Mutating a minibinder against a bacterial DUF3817 domain-containing protein

The target, a bacterial DUF3817 domain-containing protein or one domain of it: MNALKQFRLAAIAEGISWPALLFTTYLKYGQNMPEPNQWVGMIHGVLFIAYCFYIAYFYFEEKWALQKCIILFVTAFLPFGTFWAERKYLRP

The starting minibinder, 92 residues long: SIILKALIFLDLYGFQISFAVLFIAFLAALAAGKSPKEALKIAIKPFEITFNAIQKEKQELEPKYKKLLEAEKKTGHHHHHEEEEEAEEALQ

In silico complex, binder last:
Amino acid sequence: MNALKQFRLAAIAEGISWPALLFTTYLKYGQNMPEPNQWVGMIHGVLFIAYCFYIAYFYFEEKWALQKCIILFVTAFLPFGTFWAERKYLRP
Amino acid sequence: SIILKALIFLDLYGFQISFAVLFIAFLAALAAGKSPKEALKIAIKPFEITFNAIQKEKQELEPKYKKLLEAEKKTGHHHHHEEEEEAEEALQ
């Protein structure tokens, strides 16, 4: 598995974690079930930092433009943003 | 309510913001000439400070939200204006 494929998987996984996070937030406040939200929140954060380290890897090792890396970083703060980023920037 | 909106925001973004702080501190340490291993060690402290601050804010807001719900049940009425006023006072 090459590094670009790993980066694409991290972006997809981060994007999938947004629906999961939103659903568990409903479980916490709508169904008084807070435990899934704690786990999914941590998983979402771990996926985010993994995605960020791939951005750093491609900036330093593959010499990707700084503007591209900043765009990739910022899109992670948008719900489902890494799906768009994967489609736009991470496909061969 | 304002309290609920704040809690949801912290649940959605708490880990992500904390890890974003870690990532930014990591990059700053690399720019200062630290090795990746040293940069990570330096970034852990800002992450801990941010994460603990967010968890503390959640722990302060959760009882206030529960208190608001209990007050609503005791009155037998939904006083929307009073609910918003109480939430704003609790946040100040």

The site was a largely hydrophobic helical surface, along which lay the binder's first helix. That helix began at target Thr25, Lys28 and Tyr29, passed Trp18, Phe48 and Phe77, and continued to Phe53. The binder's second helix placed Lys58 and Glu62 near target Lys28. All structures and outcomes here were computed, and none was checked by experiment.

The variant with leucine 22 to phenylalanine and phenylalanine 23 to asparagine looked, in prediction, like a far worse binder than the starting design. Binder Leu22 had rested on target Ile49, and Phe23 on Ile49, Cys52, Ala56 and Phe73. The variant could not be placed reliably. An amide probably suited that greasy patch poorly, though either mutation could have been responsible.

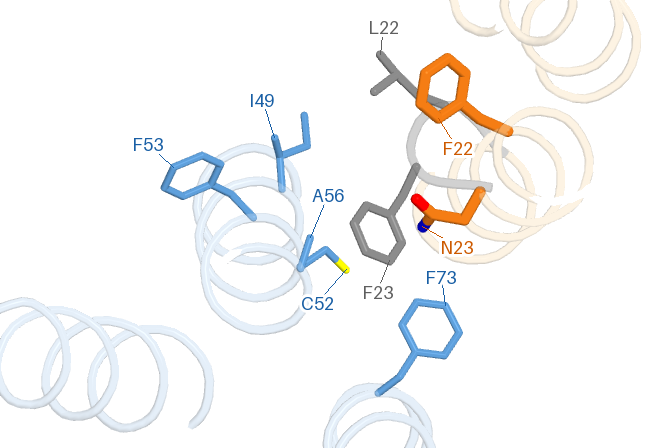
Leucine 22 to phenylalanine and phenylalanine 23 to asparagine, old side chains gray and new orange, with target Ile49, Cys52, Phe53, Ala56 and Phe73 in blue. These views use one predicted model apiece and draw its polar contacts as dashes; the text counts only contacts that most of the models share.

With glutamine 16 to tyrosine and phenylalanine 23 to valine, affinity was estimated to be far lower than at the start. Binder Gln16 had hydrogen-bonded to target His44 and the Ala76 backbone while lying against Phe48 and Phe77. No dependable binding geometry emerged. Tyrosine may have been too bulky there, or valine too short to replace Phe23.

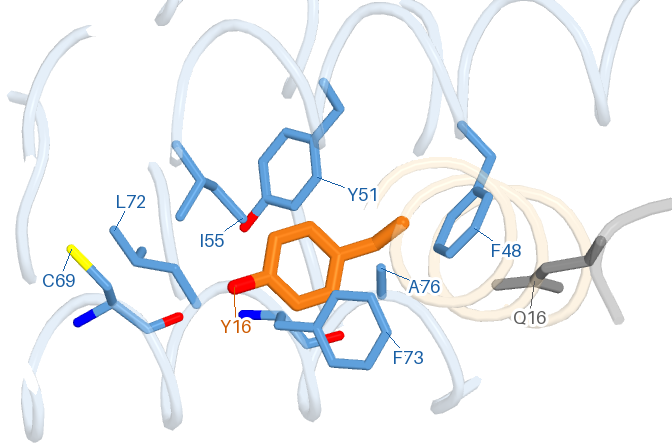
Glutamine 16 to tyrosine, overlaid on the earlier design's pose, near target Phe48, Phe73 and Ala76.

The binder with tyrosine 13 to histidine was predicted to be a weaker hit than the starting design. Histidine still touched target Trp18 but lost tyrosine's hydrogen bond to the Phe77 backbone, presumably because the shorter side chain could not reach.

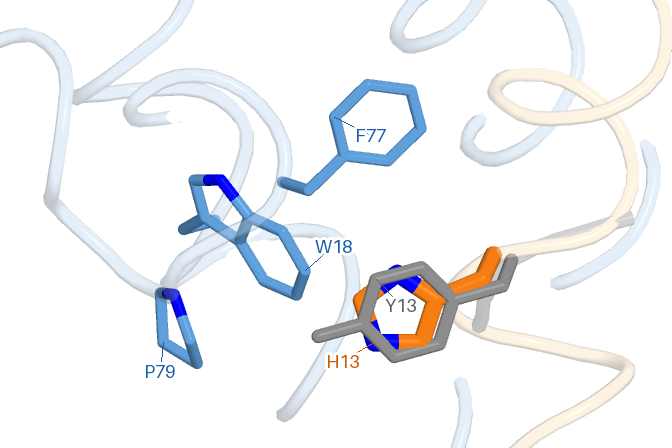
Tyrosine 13 to histidine, with target Trp18, Phe77 and Pro79.

The isoleucine 8 to glutamate variant was modelled as neither a better nor a worse binder than the starting design, and was not kept. Both side chains lay against target Thr25 and Tyr29, suggesting that glutamate's methylenes could stand in for isoleucine.

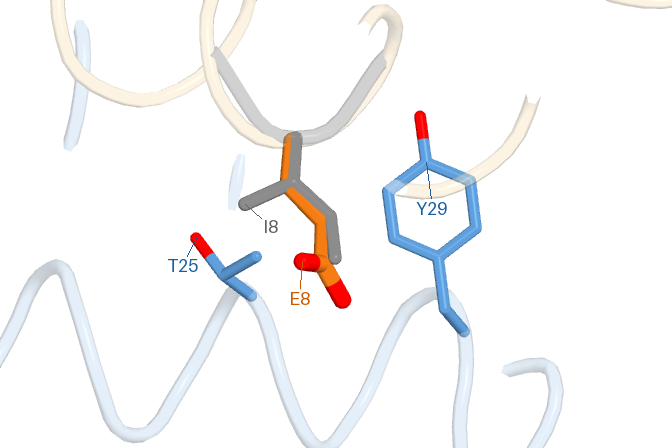
Isoleucine 8 to glutamate, beside target Thr25 and Tyr29.

With phenylalanine 19 to glycine and glutamate 86 to alanine, estimated affinity was higher than at the start, and this became the best design so far. Binder Phe19 had covered target Gly45, Phe48 and Ile49, whereas glycine only grazed the latter two. Binder Phe15 shifted from target Gly41 to Gly45, Phe23 left Ile49, and Leu30 reached Phe60. Removing the ring may have let the helix settle differently. Position 86, in the third helix, made no lasting contact either way, but its contribution could not be separated.

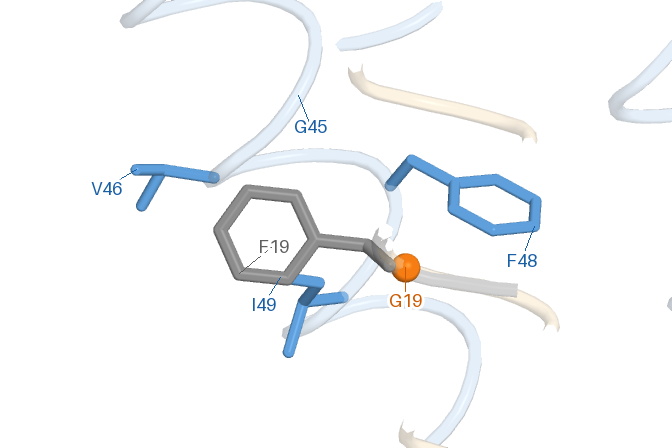
Phenylalanine 19 to glycine, facing target Gly45, Val46, Phe48 and Ile49.

Glutamine 16 to methionine with glycine 19 to tyrosine gave a weaker predicted hit than the best design so far. Methionine spread over target Trp18, His44, Phe48, Ala76 and Phe77 but lost the backbone hydrogen bond to Ala76. Tyrosine restored the old Phe19 contacts, while binder Phe26 left target Phe53. The added packing apparently did not compensate for the missing bond, the renewed bulk, or both.

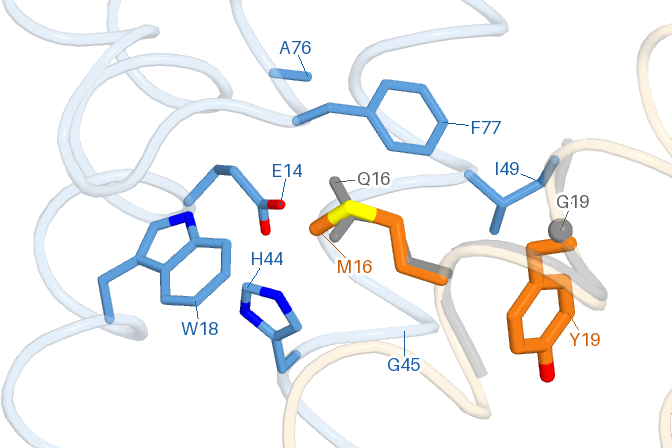
Glutamine 16 to methionine and glycine 19 to tyrosine, with target Trp18, His44, Gly45, Ile49, Ala76 and Phe77.

The variant with leucine 7 to phenylalanine and lysine 58 to aspartate looked, as modelled, like a far worse binder than the best design so far. Aspartate replaced a like-charge pairing with a salt bridge to target Lys28 and touched Pro34. However, Phe7 only brushed target Tyr29, where leucine had packed, and binder Ile8 and Phe23 lost target Thr25 and Phe73, respectively. Those losses may have outweighed the new contacts.

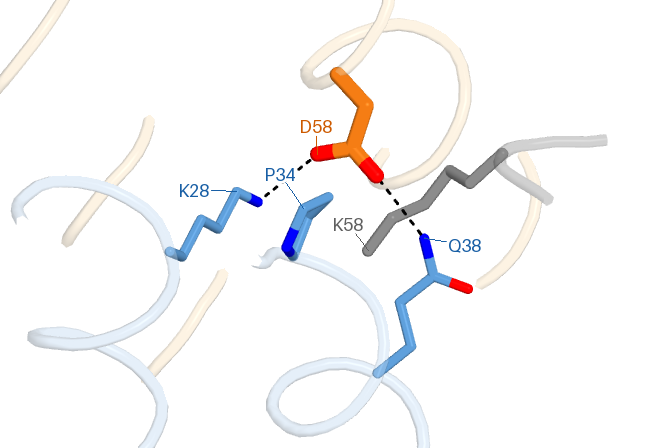
Lysine 58 to aspartate, with the old binder overlaid on the new pose, near target Lys28, Pro34 and Gln38.

For leucine 4 to phenylalanine with isoleucine 8 to methionine, affinity was estimated to be lower than for the best design so far. Phe4 kept leucine's contact with target Tyr29, but Met8 scarcely engaged Thr25 and Tyr29, and binder Leu30 lost target Phe60. Both ends of the helix seemed less well seated.

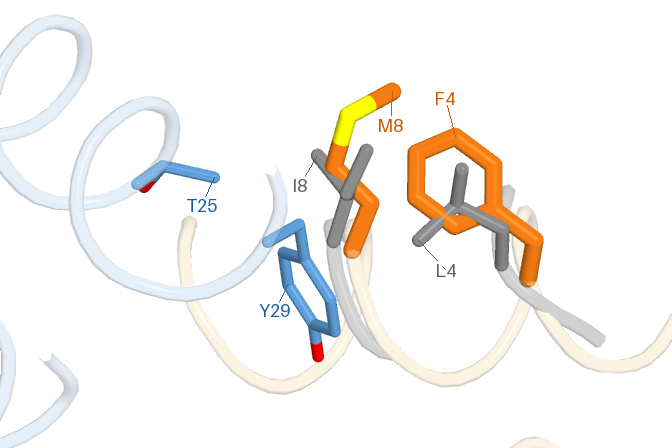
Leucine 4 to phenylalanine and isoleucine 8 to methionine, beside target Thr25 and Tyr29.

The binder with tyrosine 65 to serine was a weaker computed hit than the best design so far. Tyr65, in the second helix, had only skimmed target Tyr29, and serine made no persistent contact. So small a change in contacts did not readily explain the result.

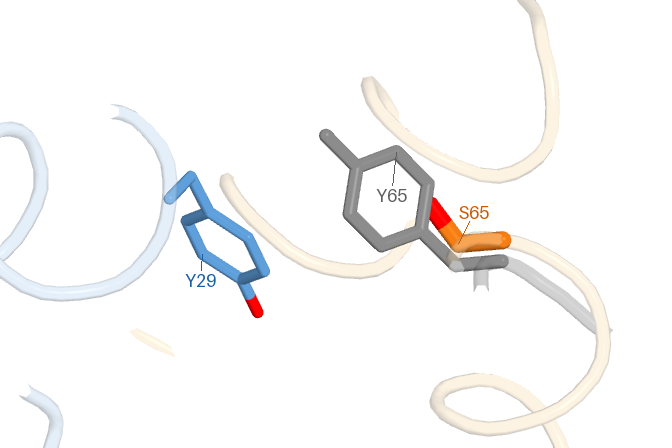
Tyrosine 65 to serine, with target Tyr29.

The aspartate 11 to asparagine variant was predicted to bind neither better nor worse than the best design so far, so aspartate stayed. It had formed a salt bridge with target Lys28 and a hydrogen bond to Tyr29. Asparagine instead hydrogen-bonded to Thr25, Lys28 and Asn37, apparently an even exchange.

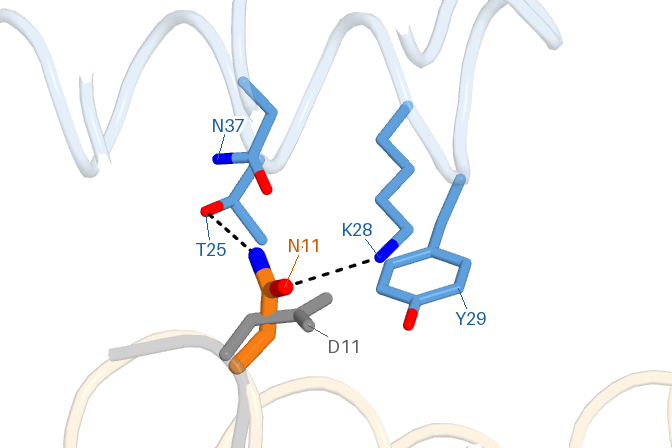
Aspartate 11 to asparagine, among target Thr25, Lys28, Tyr29 and Asn37.

With phenylalanine 15 to aspartate and lysine 58 to glutamate, estimated affinity fell below that of the best design so far. Glu58 gained a salt bridge to target Lys28, but Asp15 hardly reached Met42 and Gly45, where the ring had rested. Stripping water from an unpaired carboxylate there may have been costly, although neither mutation was tested alone.

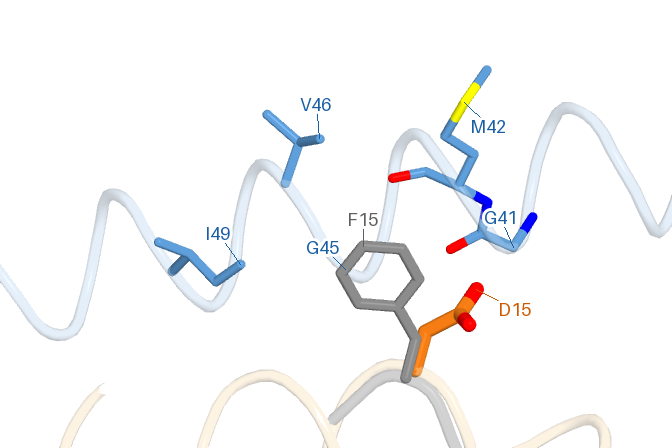
Phenylalanine 15 to aspartate, facing target Gly41, Met42 and Gly45.

Phenylalanine 15 to leucine gave a predicted hit comparable to the best design so far, and was not carried forward. Leucine preserved the contacts with target Met42 and Gly45, so an aromatic ring seemed dispensable.

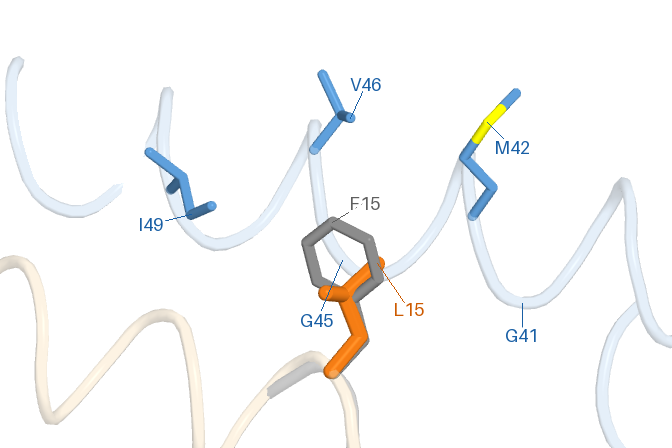
Phenylalanine 15 to leucine, facing target Gly41, Met42 and Gly45.

The variant with glycine 19 to serine and glutamate 62 to glutamine looked, in prediction, like a far worse binder than the best design so far. Serine made fuller contact with target Phe48 and Ile49, while binder Leu22 lost Ile49. Glutamine gave up the salt bridge to target Lys28. Crowding at 19, the missing charge at 62, or both could have accounted for the drop.

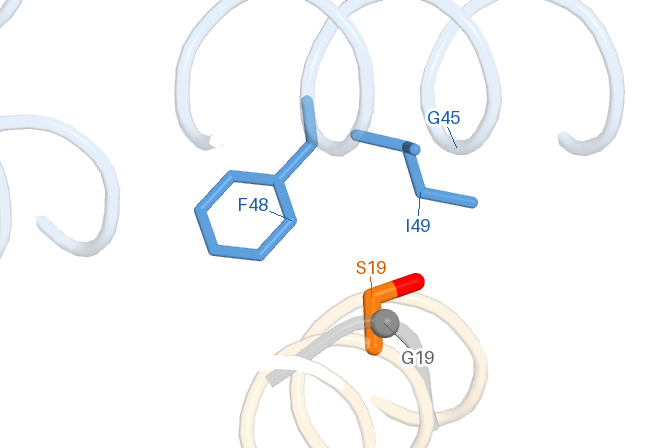
Glycine 19 to serine, with target Gly45, Phe48 and Ile49.

The lysine 58 to isoleucine variant's affinity was estimated to be lower than that of the best design so far. It removed the like charge near target Lys28 without establishing a contact of its own, and binder Leu22 again lost target Ile49. Since every replacement of Lys58 accompanied a decline, lysine may have had a role that the contacts did not reveal.

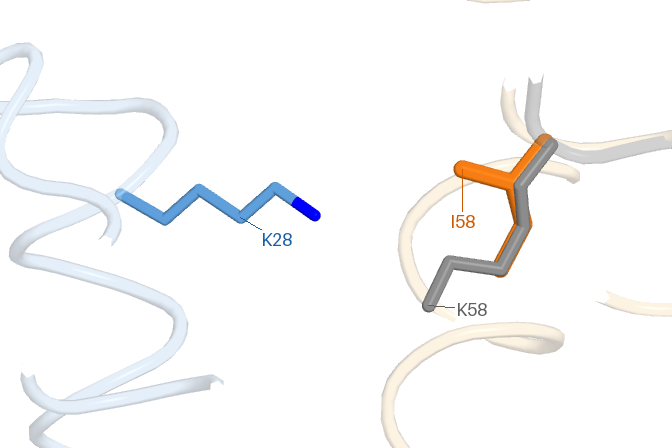
Lysine 58 to isoleucine, near target Lys28.

The binder with phenylalanine 15 to asparagine was predicted to be a stronger hit than the best design so far, and replaced it. Asparagine traded packing against target Met42 and Gly45 for a hydrogen bond to the Gly41 backbone, and binder Phe23 gained target Phe53. Glycine leaves its backbone accessible, and a neutral amide can donate a hydrogen bond there, which may explain its advantage over phenylalanine, leucine and aspartate.

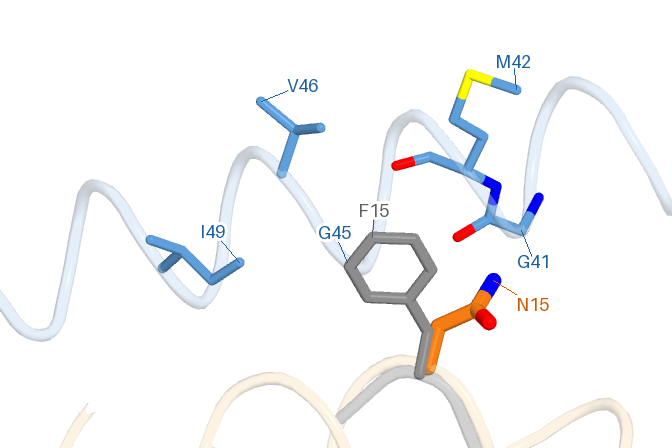
Phenylalanine 15 to asparagine, facing target Gly41, Met42 and Gly45.

The variant with phenylalanine 47 to tyrosine and lysine 66 to glutamate was modelled as binding about as well as the best design so far, and was not kept. Neither original residue had consistently touched the target. Tyr47 just grazed target Ile49, Glu66 stayed unengaged, and binder Phe51 met target Met42 without evident benefit.

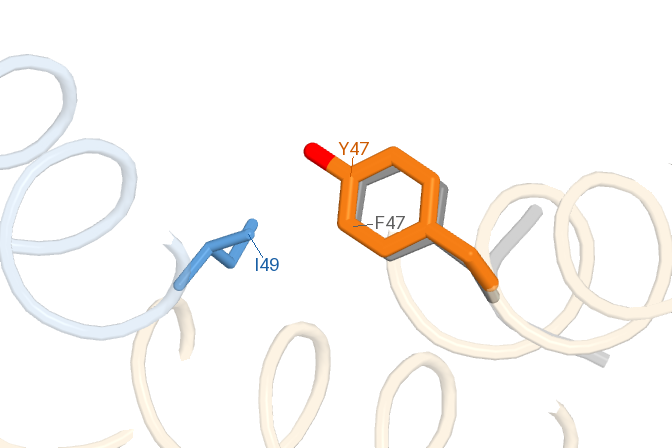
Phenylalanine 47 to tyrosine, near target Ile49.

With serine 18 to proline, affinity was estimated to be lower than for the best design so far. Neither residue held a target contact, although binder Asn15 gained packing against target Gly41. Proline lacks a backbone amide hydrogen and may have distorted the main binding helix.

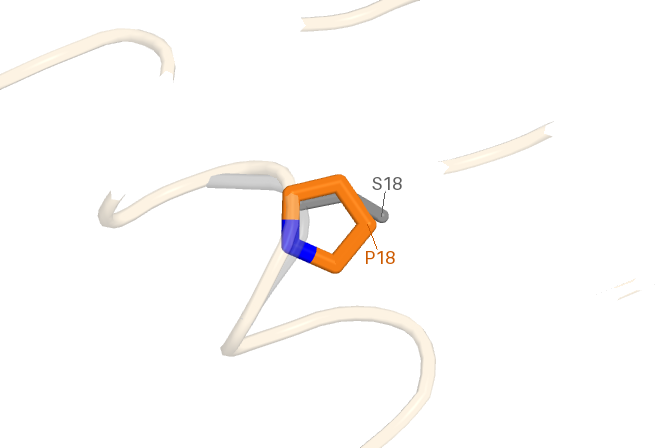
Serine 18 to proline, with no target residue close enough to draw.

The best design overall carried phenylalanine 15 to asparagine, phenylalanine 19 to glycine and glutamate 86 to alanine. It was predicted to be a far better binder than the start, with a confidently modelled interface.

Its sequence: SIILKALIFLDLYGNQISGAVLFIAFLAALAAGKSPKEALKIAIKPFEITFNAIQKEKQELEPKYKKLLEAEKKTGHHHHHEEEEAAEEALQ

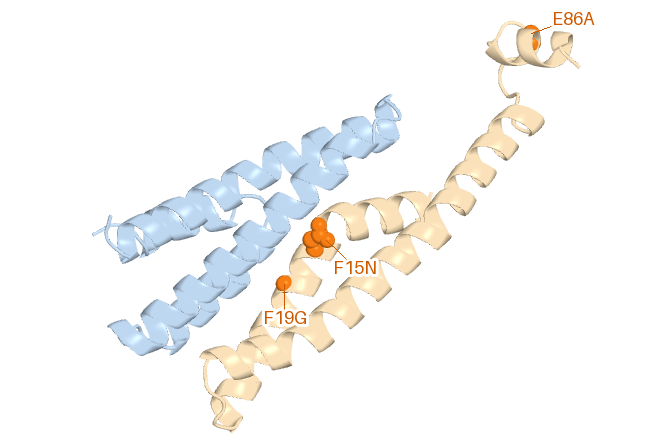
The final complex, target pale blue and binder pale orange, with side chains that differ from the start as orange spheres.

The predictions favored a mostly hydrophobic first helix with a few well-placed polar groups. Binder Leu4, Leu7 and Ile8 gathered around target Tyr29, with glutamate tolerated at 8, and Leu12 covered target Trp18, Leu21 and Leu22. Farther along, binder Ala20, Leu22, Phe26 and Leu30 met target Phe48, Ile49, Phe53 and Phe60, respectively, while the large ring of Phe23 spanned target Cys52, Phe53, Ala56 and Phe73.

They also favored neutral hydrogen-bond donors facing the target backbone: binder Tyr13 to Phe77, Asn15 to Gly41 and Gln16 to Ala76. Around target Lys28, they preferred aspartate or asparagine at 11, lysine at 58 and probably glutamate at 62. Glycine seemed best at 19, though, like Glu62, it was judged only through paired mutations. The changes they argued against were shortening Tyr13 or Tyr65, replacing Lys58 on charge alone and putting proline at 18, along with, less certainly, shrinking Phe23, enlarging Leu7 or Gln16, and placing a negative charge at 15.